User: The target is a YlxR domain-containing protein from Actinomycetes.

Target sequence: MRTCIGCRKRESAVDLLRIVARDRDAGDGSRIVVVVPDPRRRLPGRGAWLHPLSACLSQAVRRRAFGRALRVSGHLDISALEQYLENRHEHS

Starting minibinder sequence: QIFNYKNILLEFKDEEGIYYALFIKDGDFYVGVIENGEPYRVKVDDESLEYMPEKIKEAYLKYKNQ

Folding the sequences together gives this model.
Amino acid sequence: MRTCIGCRKRESAVDLLRIVARDRDAGDGSRIVVVVPDPRRRLPGRGAWLHPLSACLSQAVRRRAFGRALRVSGHLDISALEQYLENRHEHS
Amino acid sequence: QIFNYKNILLEFKDEEGIYYALFIKDGDFYVGVIENGEPYRVKVDDESLEYMPEKIKEAYLKYKNQ
């Protein structure tokens, strides 16, 4: 059982998307943390769990849940996660 | 800049050809990963070991006590 960081409901992990944080350099010495989807649950590092739904993504953004759940600070780039959910939504 | 890992403690490729390197940056342990030509790094600590390659976990535990 895992908790969705968006809606805070407990679910079987089967129904949740694992997400992870990656560190990248911004080129000017500053740090960017990229939040990426991990649908195969194979990426190294600390993870968090999210319903693969735009409503839960929006709730997680509004609640600033990504930084707390992934234990990271600084600028968070969630664009890869946004694209993943958009592409998944178009797949029928 | 992408390959500016210093003090690499362990490096290897897994069965899928993904490159891993354990290193220290600013006093913290990191695993650098190159997957399909895309480099990134992930912080390593006692709380993040569940999803670490076994070789990385073993090396981290070995070197953190030095």
């Amino acid at each position: 059982m895992r908790t969705c960081i968006g809606c805070r409901k407990r679910e079987s992990a089967v129904d949740l998307l694992r997400i992870v944080a990656r560190d990248r350099d911004a080129g000017d010495g500053s740090r960017i943390v990229v939040v990426v989807p991990d649908p195969r649950r194979r990426l190294p590092g600390r993870g968090a769990w999210l319903h693969p739904l735009s409503a839960c993504l929006s709730q997680a953004v509004r609640r600033r849940a990504f930084g707390r759940a992934l234990r990271v600070s600084g600028h968070l780039d969630i664009s890869a996660l946004e694209q993943y959910l958009e592409n998944r939504h178009e797949h029928s | 800049q992408i390959f500016n890992y210093k003090n690499i403690l362990l490096e290897f490729k897994d069965e899928e050809g993904i490159y891993y390197a354990l290193f220290i940056k600013d006093g913290d342990f990191y695993v650098g990963v190159i997957e399909n030509g895309e480099p990134y790094r992930v912080k390593v600590d006692d709380e993040s070991l569940e999803y670490m390659p076994e070789k990385i976990k073993e090396a981290y535990l070995k070197y953190k006590n030095q």

All structures and effects on binding here are computed by a model, not measured.

The first round makes Val42Leu and Tyr51Thr in the binder. Val42, on strand 4, rests against target Pro44, and Tyr51, in a loop, lies against target Arg18 and Arg41. What happens?

Advisor: The variant is less likely to bind, by the model, so the parent sequence stays. The binder cannot be placed reliably on the target, leaving no new contacts to interpret, and either substitution could be responsible.

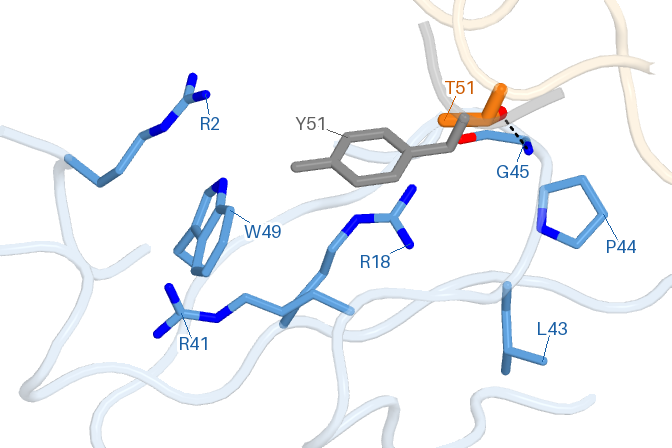
Tyr51Thr near target Arg18, Arg41 and Pro44, with the old side chain gray, the new one orange and target residues blue. Here and below, any dashes link polar atoms that lie close in one sampled model; the text goes by what most predictions agree on, which may be fewer bonds.

User: Round two is Lys43Leu, on strand 4. The binder's lysine has no consistent contact with the target. How does leucine compare?

Advisor: The model makes binding more likely, and Lys43Leu enters the parent sequence. The leucine lies against target Arg46 and Arg71, and its backbone hydrogen-bonds to that of Arg46. Nearby contacts shift: binder Asp45 gains a salt bridge to target Arg46, while binder Glu47 loses its bridge to target Arg71. Removing a positive charge probably lets the strand approach these arginines, whose hydrocarbon stems suit a nonpolar neighbor.

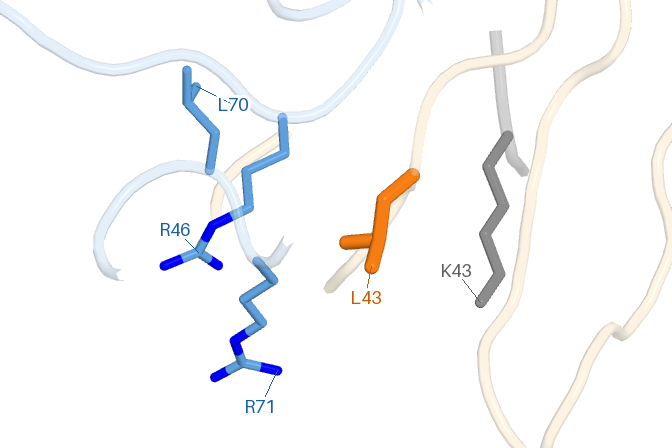
Lys43Leu beside target Arg46, Leu70 and Arg71.

User: Round three pairs two loop substitutions, Ile2Gln and Asp45Trp. Ile2 touches target Arg24, and Asp45 has that salt bridge to target Arg46. What is the result?

Advisor: Binding becomes far less likely in the prediction, and neither is kept. The model finds no dependable arrangement for the complex. Trading a small acid for a bulky indole beside an arginine is a plausible cause, but its effect cannot be separated from that of Ile2Gln.

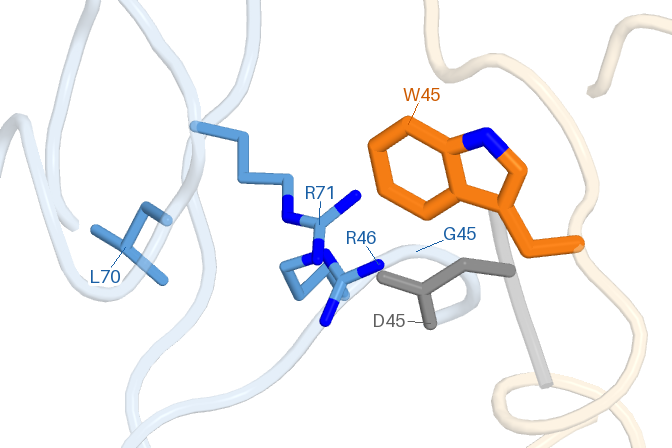
Asp45Trp with target Gly45, Arg46, Leu70 and Arg71.

User: Round four is Val31Leu, on strand 3, where the valine makes no lasting target contact. What does the extra carbon do?

Advisor: This design is far more likely to bind, by the model, and becomes the parent sequence. Binder Leu31 now meets target Pro44, with no other contacts changing. The longer side chain seems to span a gap that valine leaves, giving the proline ring a hydrophobic partner.

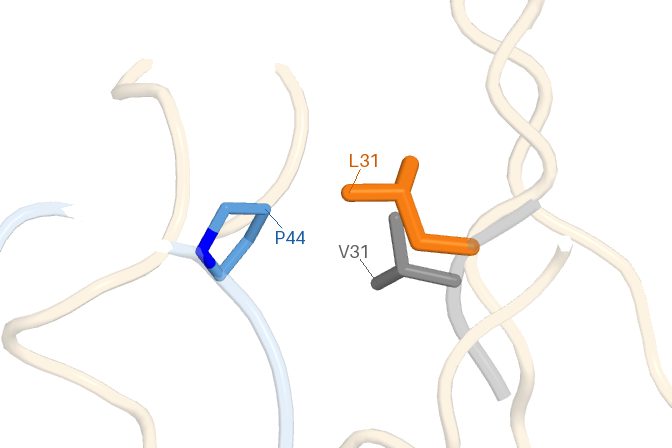
Val31Leu next to target Pro44.

User: Round five is Glu47Tyr. This loop glutamate hydrogen-bonds to the backbone of target Gly47. How does tyrosine fare?

Advisor: The model rates it far less likely to bind, so Glu47 stays. The tyrosine leans on target Arg46 and Arg71. Meanwhile, binder Leu43 loses its backbone bond to Arg46 and its contact with Arg71, and binder Asp45 loses its salt bridge to Arg46. The ring appears to gain its contacts by displacing more useful ones.

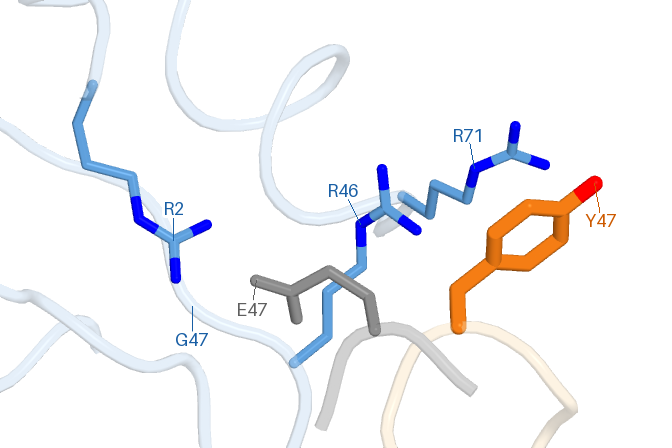
Glu47Tyr among target Arg2, Arg46, Gly47 and Arg71.

User: Round six combines Ile2Pro and Asp28Lys. The loop residue Ile2 touches target Arg24, and Asp28, on strand 3, forms a salt bridge with target Arg71. What follows?

Advisor: Predicted binding is less likely, and the parent sequence is unchanged. Neither new residue holds a target contact, and binder Leu43 and Asp45 lose the same interactions as in round five. Reversing a charge near target Arg71 could unsettle that patch, although the proline may contribute too.

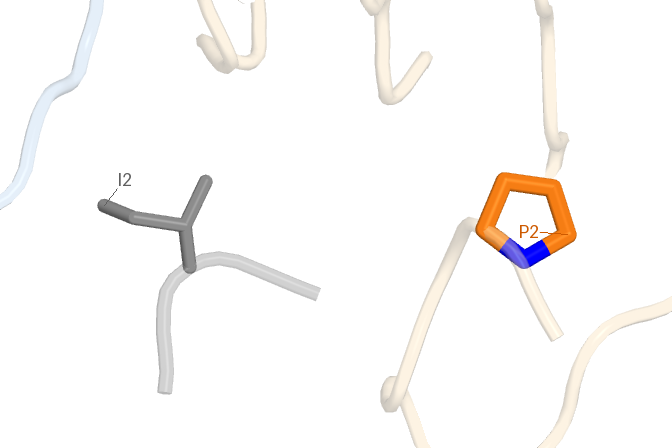
Ile2Pro, with the old binder laid onto the new pose and no target residue near enough to draw.

User: Round seven brings Tyr30Trp and Glu38Asp. Tyr30, on strand 3, has no regular target partner, while Glu38, on strand 4, makes a salt bridge with target Arg24. How does the pair do?

Advisor: Together they make binding more likely, by the model, and both are carried forward. Trp30 just brushes target Asp23, Asp38 keeps the salt bridge, and binder Ile2 loses contact with target Arg24. A shorter acid may hold the arginine with less flexibility, but the contacts change little and neither substitution can be credited alone.

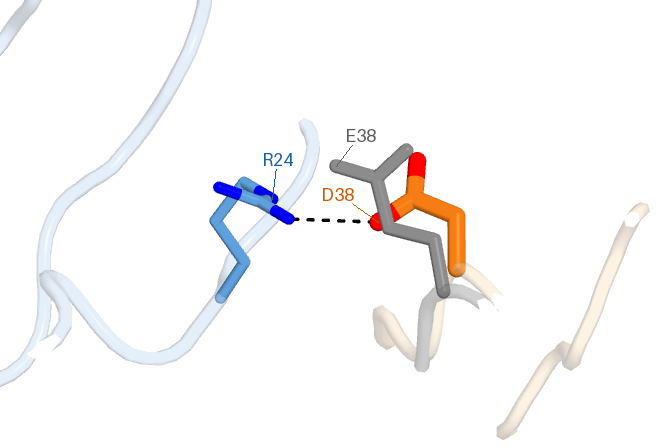
Glu38Asp beside target Arg24.

User: Round eight is Lys57Arg, in the binder's first helix, where the lysine has no persistent target contact. Does it matter?

Advisor: The modelled likelihood of binding is about the same, and the parent sequence keeps Lys57. Arginine finds no target partner either, as might be expected for a swap that preserves charge away from the interface.

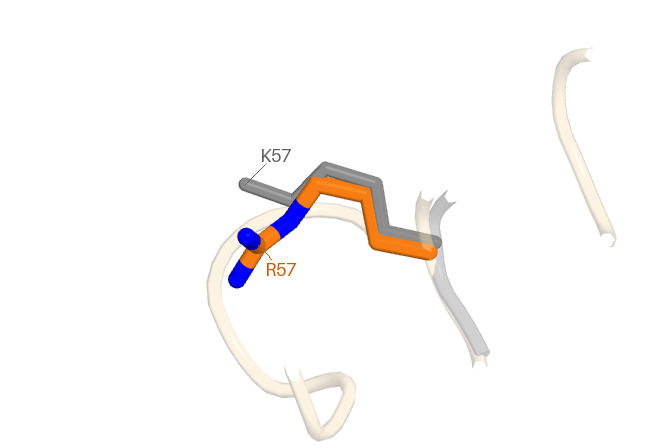
Lys57Arg, with no target residue close enough to show.

User: Round nine changes strand 4 with Arg41His and Leu43Asn. Binder Arg41 meets target Asp23 through a backbone hydrogen bond, packing and a salt bridge, but sits near the like charge of target Arg31. Binder Leu43 bonds to the backbone of target Arg46 and touches target Arg71. What is predicted?

Advisor: The pair is far less likely to bind, by the model, and is dropped. Both backbone bonds survive. His41 adds hydrogen bonding to target Asp23 but lacks the salt bridge, and Asn43 does not rest against target Arg71. Either loss could matter, which suggests that backbone pairing needs support from the side chains.

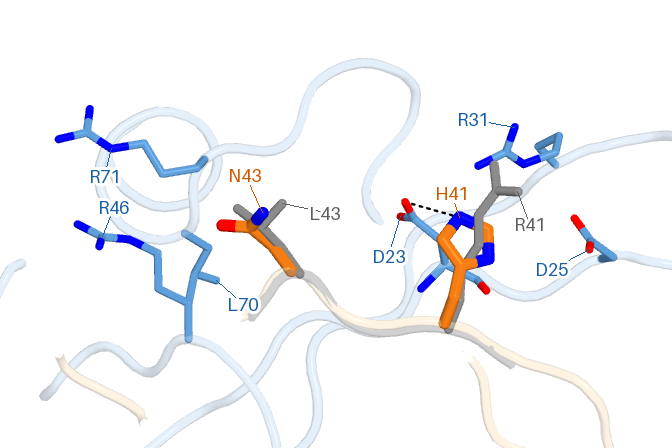
Arg41His and Leu43Asn with target Asp23, Arg31, Arg46 and Arg71.

User: Round ten is Val44Ile. This loop valine only grazes target Gly45. What comes of enlarging it?

Advisor: The model sees essentially no change in the chance of binding, so Val44 remains. Isoleucine makes the same faint contact, and its added carbon apparently finds nothing to fill.

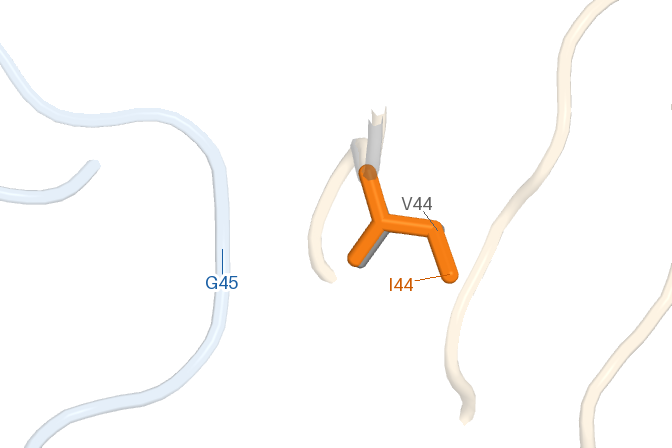
Val44Ile near target Gly45.

User: Round eleven is Leu31Phe, at the strand 3 position that sits against target Pro44. How does a ring do there?

Advisor: It leaves the design far less likely to bind in the model, and Leu31 is retained. Phenylalanine still meets the proline, but binder Leu43 loses its backbone bond to target Arg46 and its contact with target Arg71. The likely explanation is size: valine falls short, leucine fits, and phenylalanine pushes the neighboring strand out of position.

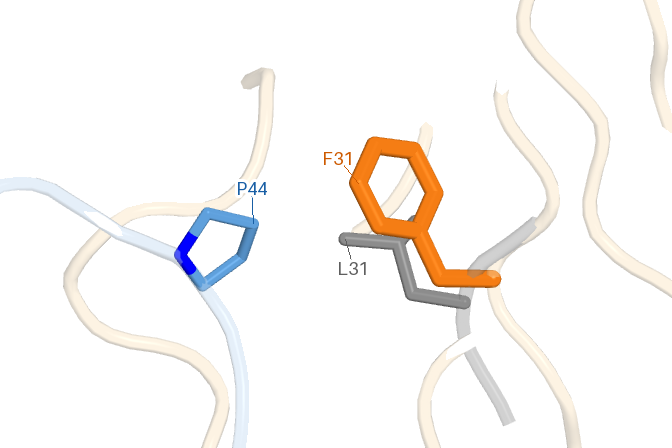
Leu31Phe beside target Pro44.

User: Round twelve makes Asp38Glu and Leu43Ser on strand 4. Asp38 has the salt bridge to target Arg24, and binder Leu43 engages the backbone of target Arg46 and lies against Arg71. What happens?

Advisor: By the model, binding is far less likely, and the parent sequence stands. Glu38 keeps the salt bridge and Ser43 keeps the backbone bond, but the contact with target Arg71 disappears. As in round nine, this hints that a small polar residue cannot replace the leucine. Neither round isolates that change, however, and this one also undoes part of round seven.

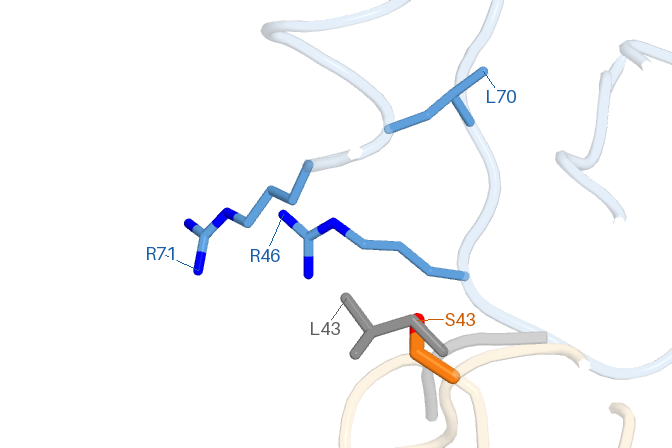
Leu43Ser with target Arg46, Leu70 and Arg71.

User: Round thirteen is Asp38Tyr alone, replacing the acid paired with target Arg24. What is its effect?

Advisor: The predicted chance of binding falls sharply, so Asp38 stays. Tyrosine lies along the arginine and hydrogen-bonds to it, but cannot form a salt bridge. Both acids tried here make that bridge, so negative charge is probably what this position needs.

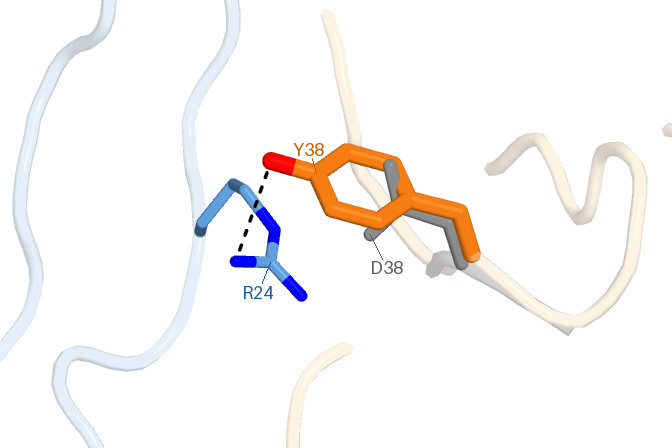
Asp38Tyr next to target Arg24.

User: Round fourteen is Glu47Asp, shortening the loop residue that bonds to the backbone of target Gly47. How does it compare?

Advisor: It is about as likely to bind as the parent sequence, by the model, and is not adopted. Aspartate loses the hydrogen bond and only skims target Arg46, which suggests that the bond contributes little.

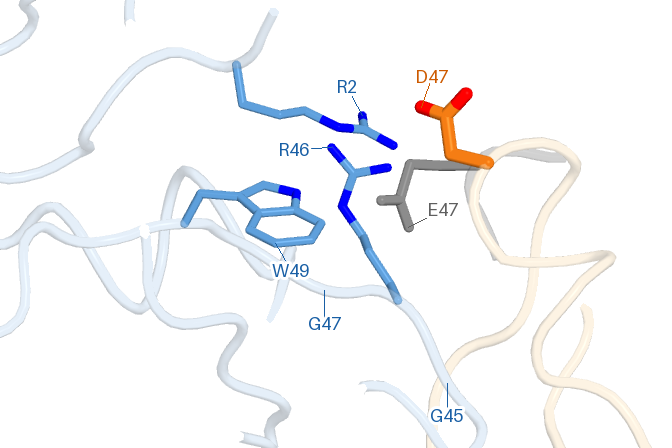
Glu47Asp near target Arg2, Arg46 and Gly47.

User: Round fifteen is Glu47Gln, removing the charge from that same partner of target Gly47. And the outcome?

Advisor: The modelled chance of binding holds level, and Glu47 remains. Glutamine keeps the hydrogen bond and rests against target Arg46. Neither charge nor exact length seems essential here, so tyrosine's difficulty probably comes from its bulk.

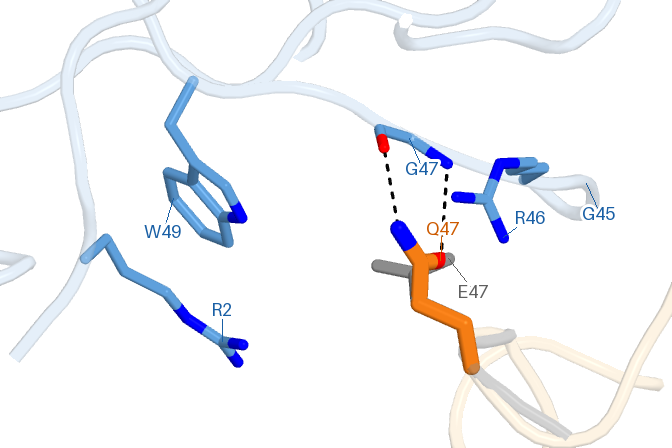
Glu47Gln with target Arg2, Arg46 and Gly47.

User: Round sixteen is Tyr51Leu. The loop tyrosine lies against target Arg18 and Arg41. What does leucine do?

Advisor: Binding is roughly as likely as before in the prediction, so Tyr51 is kept. Leucine settles against target Arg42 and target Leu43 instead, and binder Glu47 gains a salt bridge to target Arg2. The new contacts may simply offset the lost ones.

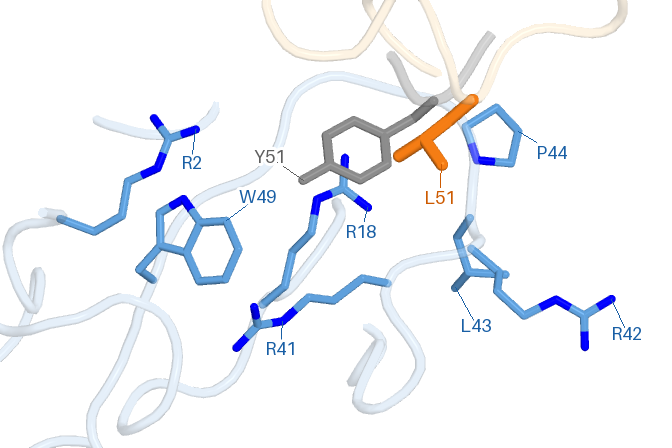
Tyr51Leu among target Arg18, Arg41, Arg42 and Leu43.

User: Which design is best overall?

Advisor: It is the parent sequence from round seven, carrying Tyr30Trp, Val31Leu, Glu38Asp and Lys43Leu. By the model, it is far more likely to bind than the starting design, and its interface is predicted with confidence.

Final sequence: QIFNYKNILLEFKDEEGIYYALFIKDGDFWLGVIENGDPYRVLVDDESLEYMPEKIKEAYLKYKNQ

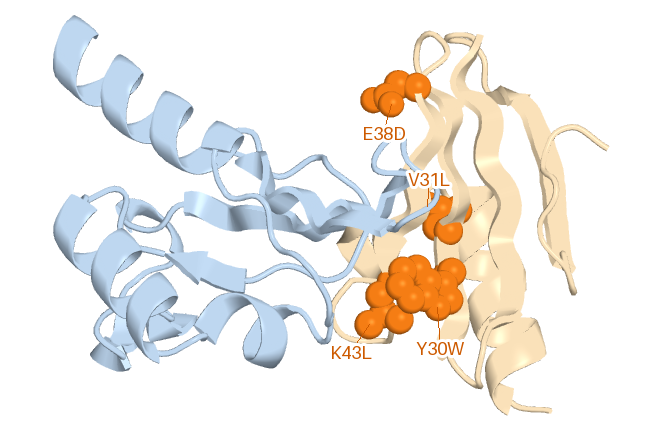
The whole final complex, with the target pale blue, the binder pale orange and side chains that differ from the start as orange spheres.

User: What does this target want from a binder?

Advisor: The predictions favor a strand that hydrogen-bonds to the target's backbone, with acids and well-sized hydrophobic residues facing an arginine-rich surface. On strand 4, binder Arg41 pairs with target Asp23 and binder Leu43 with target Arg46, while binder Tyr40 and Val42 lie against target Arg22. Leucine has the clearest support at binder positions 31 and 43, where it meets target Pro44 and Arg71 respectively. An acid is favored at binder position 38, facing target Arg24. Binder Asp28 and Asp45 add salt bridges around target Arg71 and Arg46, though neither is tested alone.

The predictions tolerate aspartate or glutamine at binder position 47, leucine at 51, and conservative swaps at 44 and 57. They disfavor the aromatic rings tried at 31, 38 and 47, each of which touches the target but costs a salt bridge or backbone bond. With less certainty, because the substitutions come in pairs, they also argue against small polar residues at 43 and against removing the acids at 28 and 45.